# Sequence edits in a nanobody modelled against a cyanobacterial HEAT repeat protein

The target was a HEAT repeat domain-containing protein from Cyanophyceae, possibly a single domain of it. The modelled site lay almost entirely on helices and mixed charged, polar and hydrophobic side chains. The binder was a 125-residue nanobody.

Target sequence: MTDSSLQDWEAWLHGGSLDQCKAALDALAKYPAHEAVPILQRLLTHPDVVRRRFAVMGLGNHPTAASWQILTTLITQEQDDNILAEAANTLCDFGEAAVPLLVQLFERCPHWLTRQTILAILMDTQPNNILLSVVRMGLLDKTLTVRETAILALGSLLDGVCHGEAMVLLTELSGSSVWRDRWQAAIALRRSQTPEARKRLAALRQDDHPWVVAAALEATLQSS

Starting binder sequence: QVQLVESGGGSVQAGGSLRLSCAASGSTSSIKTMGWFRQAPGKEREGVAALLTRSGATYYADSVKGRFTVSLDNAKNTVYLQMNSLKPEDTALYYCAATTSYPNLGAGSGFWMYWGQGTQVTVSA

Co-folded model of the target and the binder:
């Protein structure tokens, strides 16, 4: 069972259908790391970027020293933005040790997808001064998607030690002459049940732009 | 092993509204992102909206911002797409998708692990 099953899973990863590849990845998650990681490492050289990305995802199910070494080497050498974004995703499964690497990658990565992905990770995992520092860079980002993700990330900061700074920034954004800033600020403010956030949302329900009003009203439906 | 089942599709006149549902079942605890894609006849599949299941953060394609809202009911493992102010160009087969990573709508459909069978939305002029 074990040896022939591993050969079957590896064959599916390299040559099977997309569904077979996903099933093999799920199956390998249940194997010991010393059996699964070498299979995933061999998949990292596959010519198909989708299969390489699955290899990176699979390493996250085996958060061992071997997987760490593979991932940290990968992020220094890789040029494909989908693989880098997936490596950032996978590194978050290693906990606090990955945080400095993710911040450094955000600062230096030319790929907007990877930068946006790191903001999304940090919104969930580091709603503190670390996220705030990355948000300040993201608010100046040349790519609209990254900038809007940074505004959303201020919402994650409303429940912690950075509440005051996040509210200052969101209050400024909610009063911006740019409707997209006000719209995104409304979405971020919806994340909080604090009286300050609710007060700003109430003001935004009187906004001139219908999309800003709609975003502010959605918070009313969620508060119940 | 995650199964996604969409419902709520149908026909509506331009300016109308529809609400799509996607019930997730199976090993759902590892799902970090759920979202909606659509494929119009003769076009490539495109991302519509996504939601991070832990933080609740939402992302939208520019063509639907302000008109569509994605939301999640964690108790039912169900993601919704509220579609308002529908236009004929919104006519498409709508797919629910899920993944164990933090992709966005621009990550390409090949990077989403789980897909539903799709539900048809038709918007007449």
């Amino acid at each position: 069972m074990t040896d022939s099953s591993l050969q079957d899973w590896e064959a599916w990863l390299h040559g099977g259908s997309l569904d077979q590849c996903k099933a093999a990845l799920d199956a390998l998650a249940k194997y010991p790391a010393h059996e699964a990681v070498p299979i995933l490492q061999r998949l990292l050289t596959h010519p198909d970027v989708v299969r390489r990305r699955f290899a990176v995802m699979g390493l996250g199910n085996h958060p061992t020293a071997a997987s760490w070494q593979i991932l940290t080497t990968l992020i220094t050498q890789e040029q494909d933005d989908n693989i880098l974004a997936e490596a950032a995703n996978t590194l978050c499964d290693f906990g606090e040790a990955a945080v400095p690497l993710l911040v450094q990658l955000f600062e230096r990565c030319p790929h907007w997808l990877t930068r946006q992905t790191i903001l999304a990770i940090l919104m969930d995992t580091q709603p503190n001064n670390i996220l705030l520092s990355v948000v300040r860079m993201g608010l100046l980002d040349k790519t609209l998607t990254v900038r809007e993700t940074a505004i959303l990330a201020l919402g994650s900061l409303l429940d912690g030690v950075c509440h005051g700074e996040a509210m200052v920034l969101l209050t400024e954004l909610s009063g911006s002459s740019v409707w997209r800033d006000r719209w995104q600020a409304a979405i971020a403010l919806r994340r909080s049940q604090t009286p300050e956030a609710r007060k700003r949302l109430a003001a935004l329900r009187q906004d001139d732009h219908p999309w800003v009003v709609a975003a502010a009203l959605e918070a009313t439906l969620q508060s119940s | 092993q995650v199964q996604l089942v969409e419902s709520g599709g149908g026909s509506v006149q331009a300016g109308g509204s529809l609400r799509l549902s996607c019930a997730a079942s199976g090993s759902t605890s590892s799902i970090k992102t759920m979202g909606w894609f659509r494929q119009a006849p003769g076009k490539e599949r495109e991302g519509v909206a996504a939601l991070l299941t832990r933080s609740g953060a939402t992302y939208y394609a520019d063509s639907v911002k302000g008109r569509f809202t994605v939301s999640l009911d964690n108790a039912k493992n169900t993601v919704y797409l509220q579609m308002n102010s529908l236009k004929p160009e919104d006519t498409a087969l709508y797919y629910c998708a899920a993944t164990t990573s933090y992709p966005n709508l621009g990550a390409g459909s090949g990077f989403w692990m789980y897909w539903g069978q799709g539900t048809q939305v038709t918007v007449s002029a």

All structures, and the effect of every sequence change, were inferred by computation rather than measured. Numbering was sequential along each chain and followed no antibody scheme. Each step edited the parent sequence, meaning the best binder so far.

## p.Leu105Pro and p.Met113Leu

In the binder's CDR3, Leu105 had no stable contact, while Met113 lay against target Lys22 and hydrogen-bonded to it through the backbone. Together, the edits greatly hurt predicted binding. No reliable pose emerged. Proline may have distorted the loop, but neither edit was isolated.

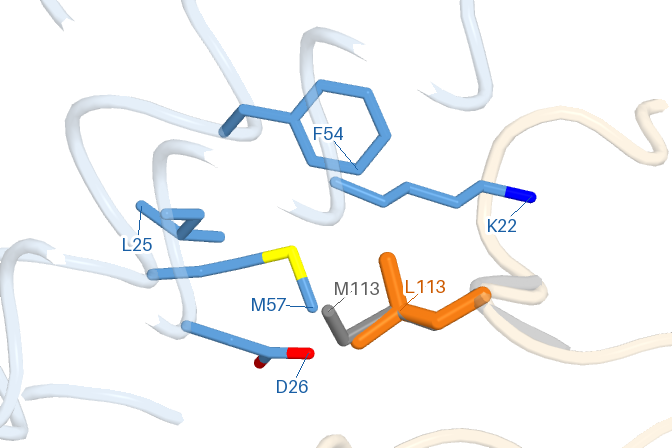
The p.Met113Leu edit overlaid on the parent pose near target Lys22, with the old side chain gray, the new one orange and target residues blue. These views use one predicted model apiece and draw its polar contacts as dashes; the text counts only contacts that most of the models share.

## p.Ser55His

CDR2 Ser55 hydrogen-bonded to target Asp124 and, through the backbone, Arg191. The histidine complex was predicted to be far looser than the parent's. Its arrangement was uncertain, perhaps because a ring was too bulky here.

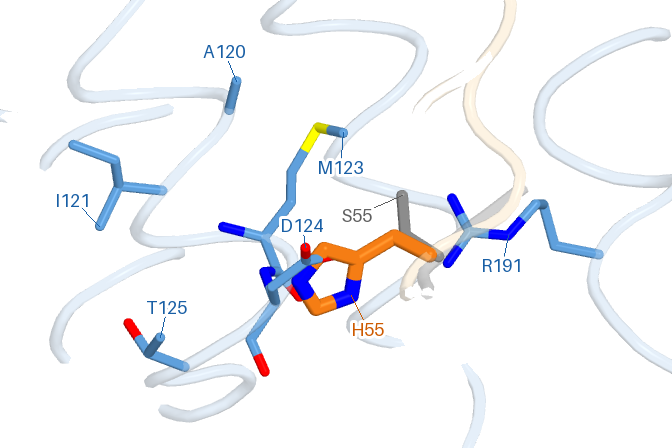
The p.Ser55His edit overlaid on the parent pose near target Asp124 and Arg191.

## p.Phe111Arg

CDR3 Phe111 rested on target Arg53. With arginine, predicted binding was about level, and the parent sequence was kept. The pose shifted and Arg111 formed a salt bridge with target Glu86, which may have offset the lost packing.

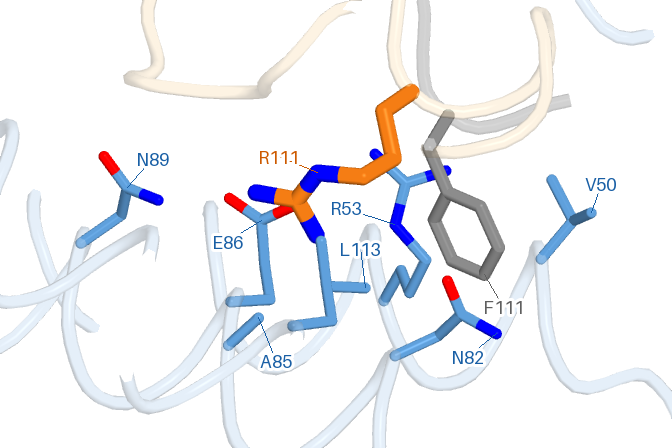
The p.Phe111Arg edit with target Arg53 and Glu86.

## p.Pro103Gly and p.Met113Tyr

CDR3 Pro103 grazed target Arg53 and Asn89, and Met113 engaged Lys22. The variant's predicted affinity was much higher, and it became the parent sequence.

Tyr113 kept the Lys22 contacts, added hydrogen bonds to that residue's backbone and to target Asp26, and packed against target Phe54 and Met57. Gly103 only brushed target Gln116, and binder Ser55 lost its bond to Asp124. A ring with a polar tip plausibly suited this mixed patch, although glycine's flexibility may also have contributed.

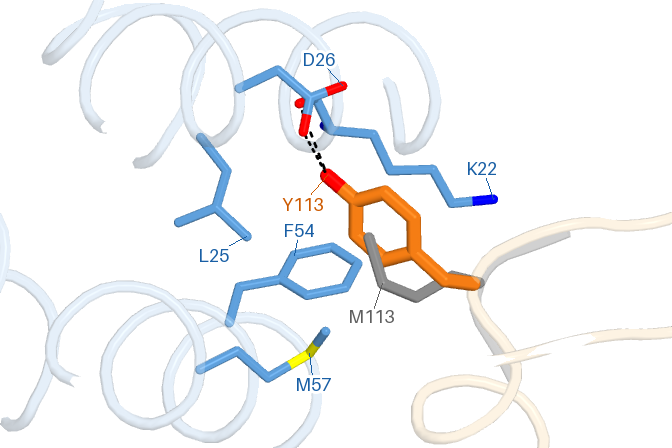
The p.Met113Tyr edit with target Lys22, Asp26, Phe54 and Met57.

## p.Phe111Pro

Binder Phe111 lay against target Arg53. Proline here severely hurt predicted binding. The binder could not be placed reliably. Since arginine had been tolerated, the likely cause was proline's short reach or constrained backbone.

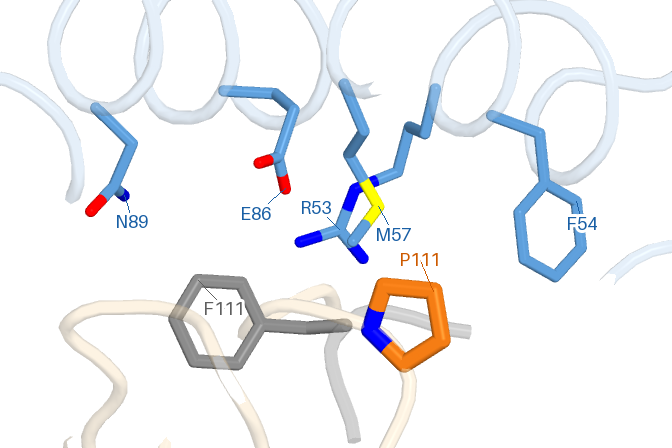
The p.Phe111Pro edit with target Arg53 and Glu86.

## p.Tyr59Arg

CDR2 Tyr59 hydrogen-bonded to target Gln116. The complex bearing arginine was expected to be much looser. No dependable pose was found, suggesting that a flexible cation could not replace the ring and hydroxyl.

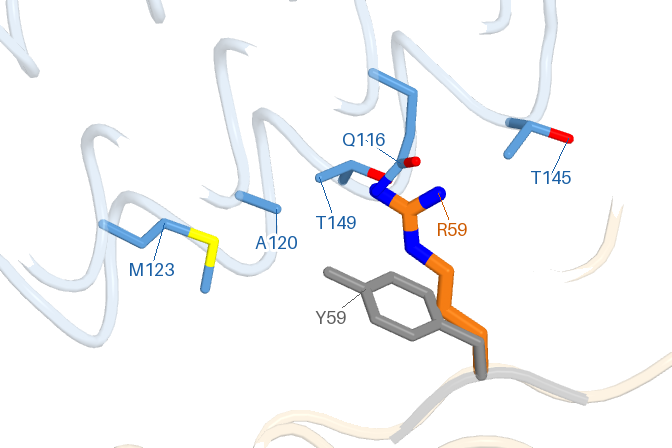
The p.Tyr59Arg edit overlaid on the parent pose near target Gln116.

## p.Tyr102Ser and p.Gly108Phe

CDR3 Tyr102 packed against target Asn89, Ala120, Ile121 and Asp124, hydrogen-bonding to Asp124 and, through the backbone, Asn89. Binder Gly108 made a backbone hydrogen bond with target Asn82. With both edits, predicted binding fell sharply. The pose was unresolved, and either lost packing at 102 or crowding at 108 could have been responsible.

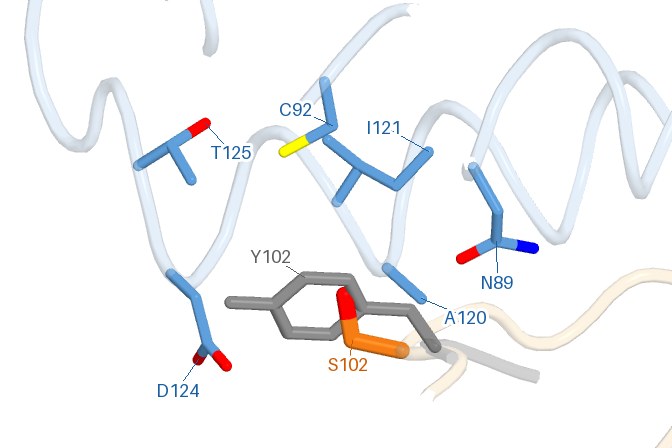
The p.Tyr102Ser edit overlaid on the parent pose near target Asn89, Ala120, Ile121 and Asp124.

## p.Arg54Tyr

CDR2 Arg54 made only marginal contact with target Asp124. The variant's affinity appeared far lower in the prediction. Tyr54 found no stable partner, the pose shifted, and binder Tyr113 lost a backbone bond to target Lys22 and its packing on Phe54. Arginine's charge may have helped orient the binder.

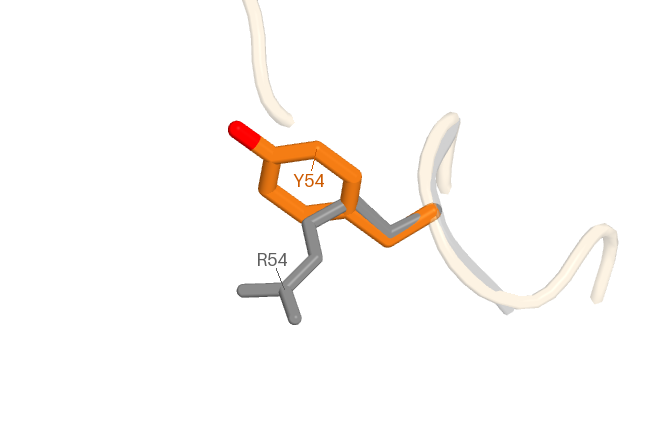
The p.Arg54Tyr edit, with the parent overlaid on the new pose and no target residue near enough to draw.

## p.Tyr102Val and p.Tyr113Gly

These binder tyrosines engaged separate target patches, around Asp124 and Lys22 respectively. Replacing both greatly harmed predicted binding. No credible pose remained, probably because two broad contacts were removed at once.

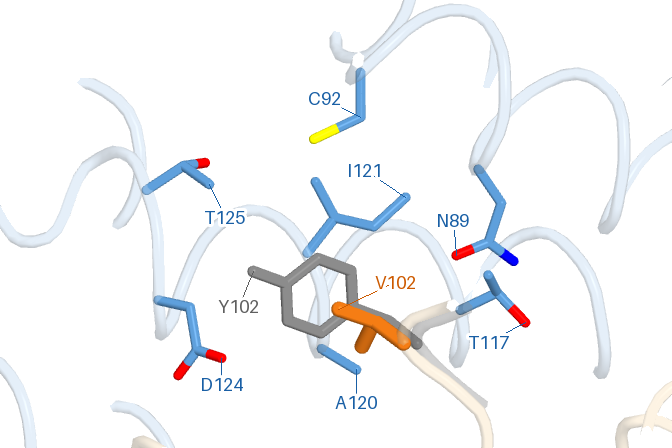
The p.Tyr102Val edit overlaid on the parent pose near target Ala120, Ile121 and Asp124.

## p.Leu52Phe and p.Gly108Gln

CDR2 Leu52 lay against target Ala120, and Gly108 had its backbone bond with target Asn82. The edited complex was predicted to be looser. Phe52 still met Ala120, but Gln108 made no lasting contact. Binder Tyr59 lost target Gln116, and Tyr113 lost target Phe54, suggesting that added bulk at either position disturbed the fit.

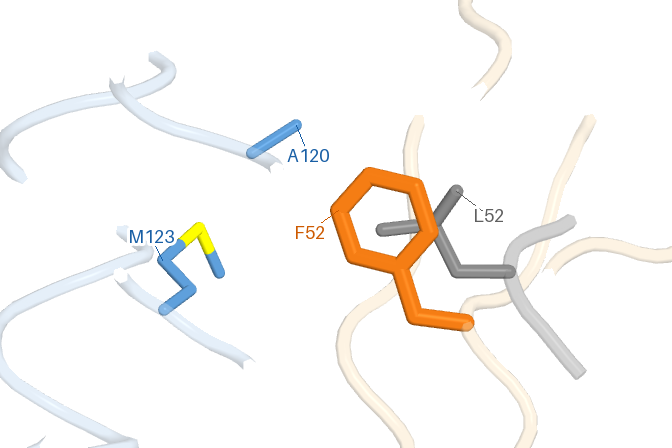
The p.Leu52Phe edit with target Ala120 and Met123.

## p.Tyr102Thr and p.Gly108Ser

Binder Tyr102 spanned target Asn89 to Asp124, while Gly108 bonded to Asn82. With these small polar replacements, predicted binding dropped steeply. No trustworthy pose resulted. Threonine probably could not fill the ring's place, though loss of glycine may also have mattered.

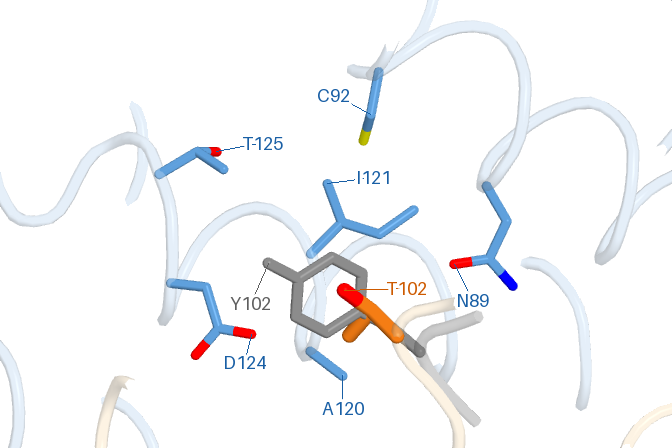
The p.Tyr102Thr edit with target Asn89, Ala120, Ile121 and Asp124.

## p.Thr58Gln and p.Tyr113Lys

CDR2 Thr58 skimmed target Leu152, and Tyr113 occupied the Lys22 patch. The variant's computed affinity was lower than the parent's. In a different pose, Gln58 had no stable contact, while Lys113 met target Ala120 and formed a salt bridge with Asp124. That ion pair apparently did not compensate for the original interface.

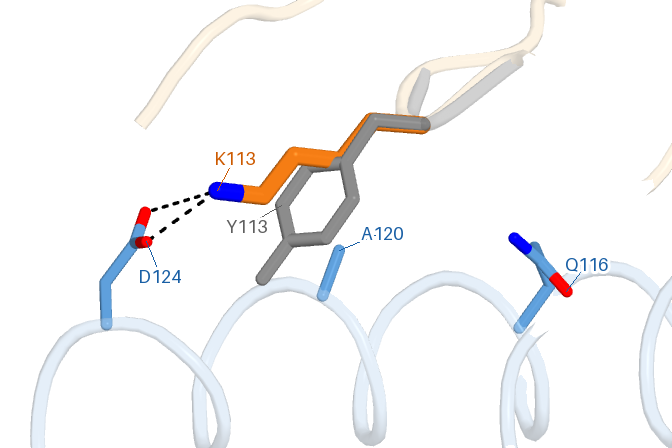
The p.Tyr113Lys edit, with the parent overlaid on the new pose, near target Ala120 and Asp124.

## p.Ser55Thr and p.Asn104Ser

Binder Ser55 had a backbone bond with target Arg191, and CDR3 Asn104 both packed against and hydrogen-bonded to target Gln116. The pair markedly hurt predicted binding. Thr55 contacted target Met123 and Asp124 but lacked the Arg191 bond. Ser104 kept its hydrogen bond without the packing. Either loss could have contributed.

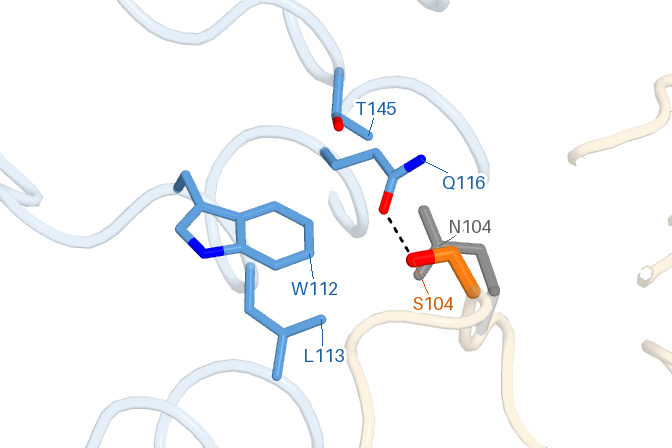
The p.Asn104Ser edit with target Trp112, Leu113 and Gln116.

## p.Gly106Lys and p.Tyr113Phe

CDR3 Gly106 lightly touched target Asn82, Trp112 and Leu113, while Tyr113's partners included target Asp26. The resulting complex was expected to be far looser. Its pose was indeterminate. Phenylalanine lacked the hydrogen-bonding hydroxyl, but lysine could equally have crowded the loop.

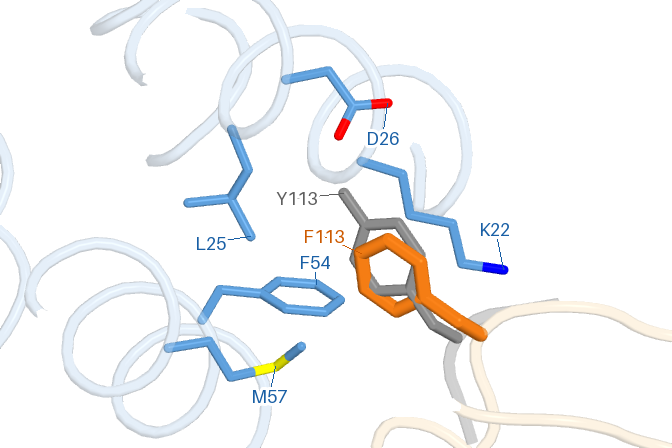
The p.Tyr113Phe edit with target Lys22, Asp26 and Phe54.

## p.Tyr59Ile and p.Tyr102His

Binder Tyr59 bonded to target Gln116, and Tyr102 occupied the Ala120 and Ile121 patch. With both replaced, predicted binding was down substantially. His102 retained that packing and hydrogen-bonded to target Asn89 and Asp124, whereas Ile59 scarcely reached Gln116. The lost Gln116 bond was a plausible cause, as was histidine's smaller ring.

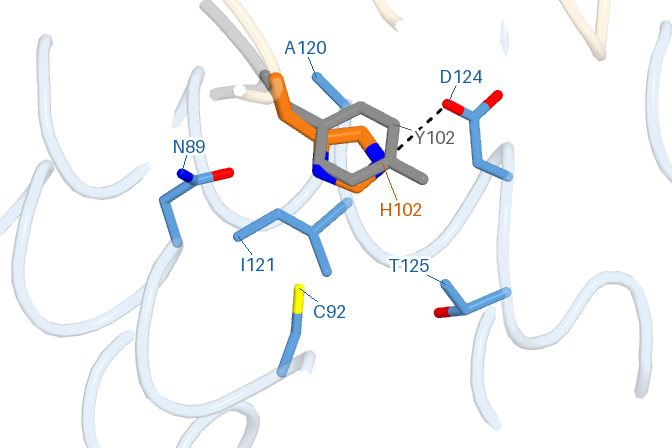
The p.Tyr102His edit with target Asn89, Ala120, Ile121 and Asp124.

## p.Ser109Leu

CDR3 Ser109 had no persistent target contact. The leucine variant's predicted affinity was higher, and it became the parent sequence. Leu109 had no persistent contact either, so the contacts did not explain the gain.

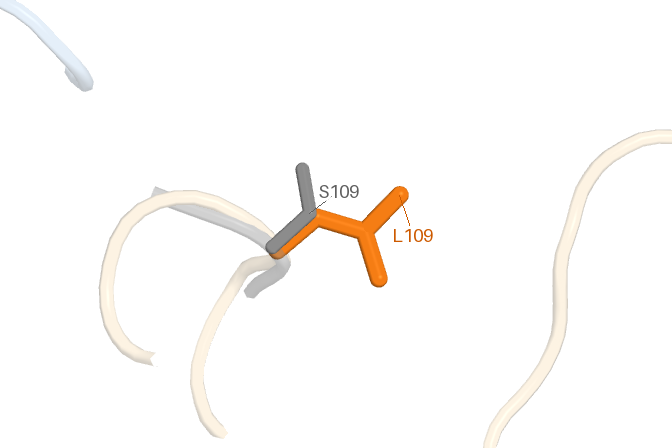
The p.Ser109Leu edit, with no target residue near enough to draw.

## p.Ser55Thr and p.Gly110Asp

Binder Ser55 and CDR3 Gly110 made backbone hydrogen bonds with target Arg191 and Arg53, respectively. The two edits helped predicted binding and were retained.

Thr55 packed against target Met123 and Asp124, this time preserving the Arg191 bond. Asp110 met target Val50 and formed a salt bridge with Arg53, and binder Tyr102 regained packing on target Asn89. Charge pairing and closer packing plausibly helped. Neither edit was isolated, and threonine's earlier appearance in a poorer variant left its contribution uncertain.

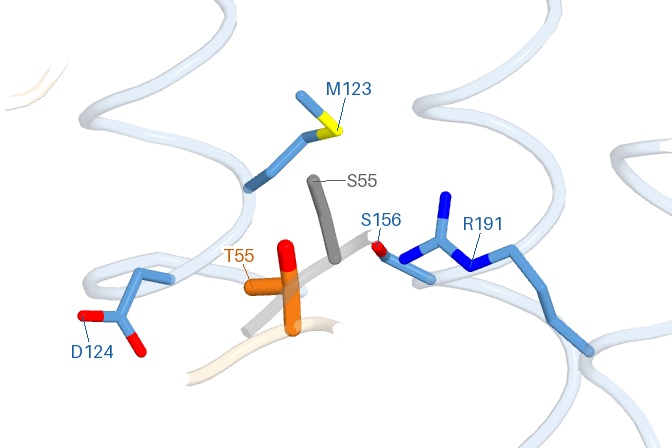
The p.Ser55Thr edit with target Met123, Asp124 and Arg191.

## The resulting design

The best design carried p.Ser55Thr, p.Pro103Gly, p.Ser109Leu, p.Gly110Asp and p.Met113Tyr. It had a confidently modelled interface and was predicted to bind far better than the starting binder.

Final binder sequence: QVQLVESGGGSVQAGGSLRLSCAASGSTSSIKTMGWFRQAPGKEREGVAALLTRTGATYYADSVKGRFTVSLDNAKNTVYLQMNSLKPEDTALYYCAATTSYGNLGAGLDFWYYWGQGTQVTVSA

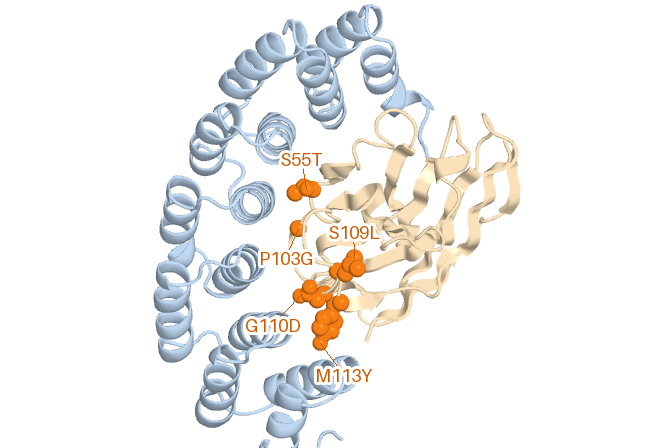
The final complex, with the target pale blue, the binder pale orange and side chains differing from the start as orange spheres.

## What the predictions favored

The predictions favored two CDR3 tyrosines, each combining packing with hydrogen bonds: Tyr102 against target Asn89, Ala120, Ile121 and Asp124, and Tyr113 against target Lys22, Asp26, Phe54 and Met57. Every variant replacing either fared worse, though always alongside another edit. Target Arg53 was well matched by an acidic residue at binder position 110 and a large side chain at 111, while target Gln116 was served by binder Tyr59 and Asn104.

In CDR2, the predictions favored a small hydroxyl residue at 55 and arginine at 54, which finally formed a salt bridge with target Asp124. Framework Asp62 and Lys65 paired with target Arg180 and Glu148, respectively, but were never varied. Leucine was preferred to serine at binder position 109 for unclear reasons.

The binder changes to avoid were histidine at 55, tyrosine at 54, arginine at 59, proline at 111 and, less certainly, replacement of Gly106 or Gly108. A new salt bridge did not suffice when established packing was given up.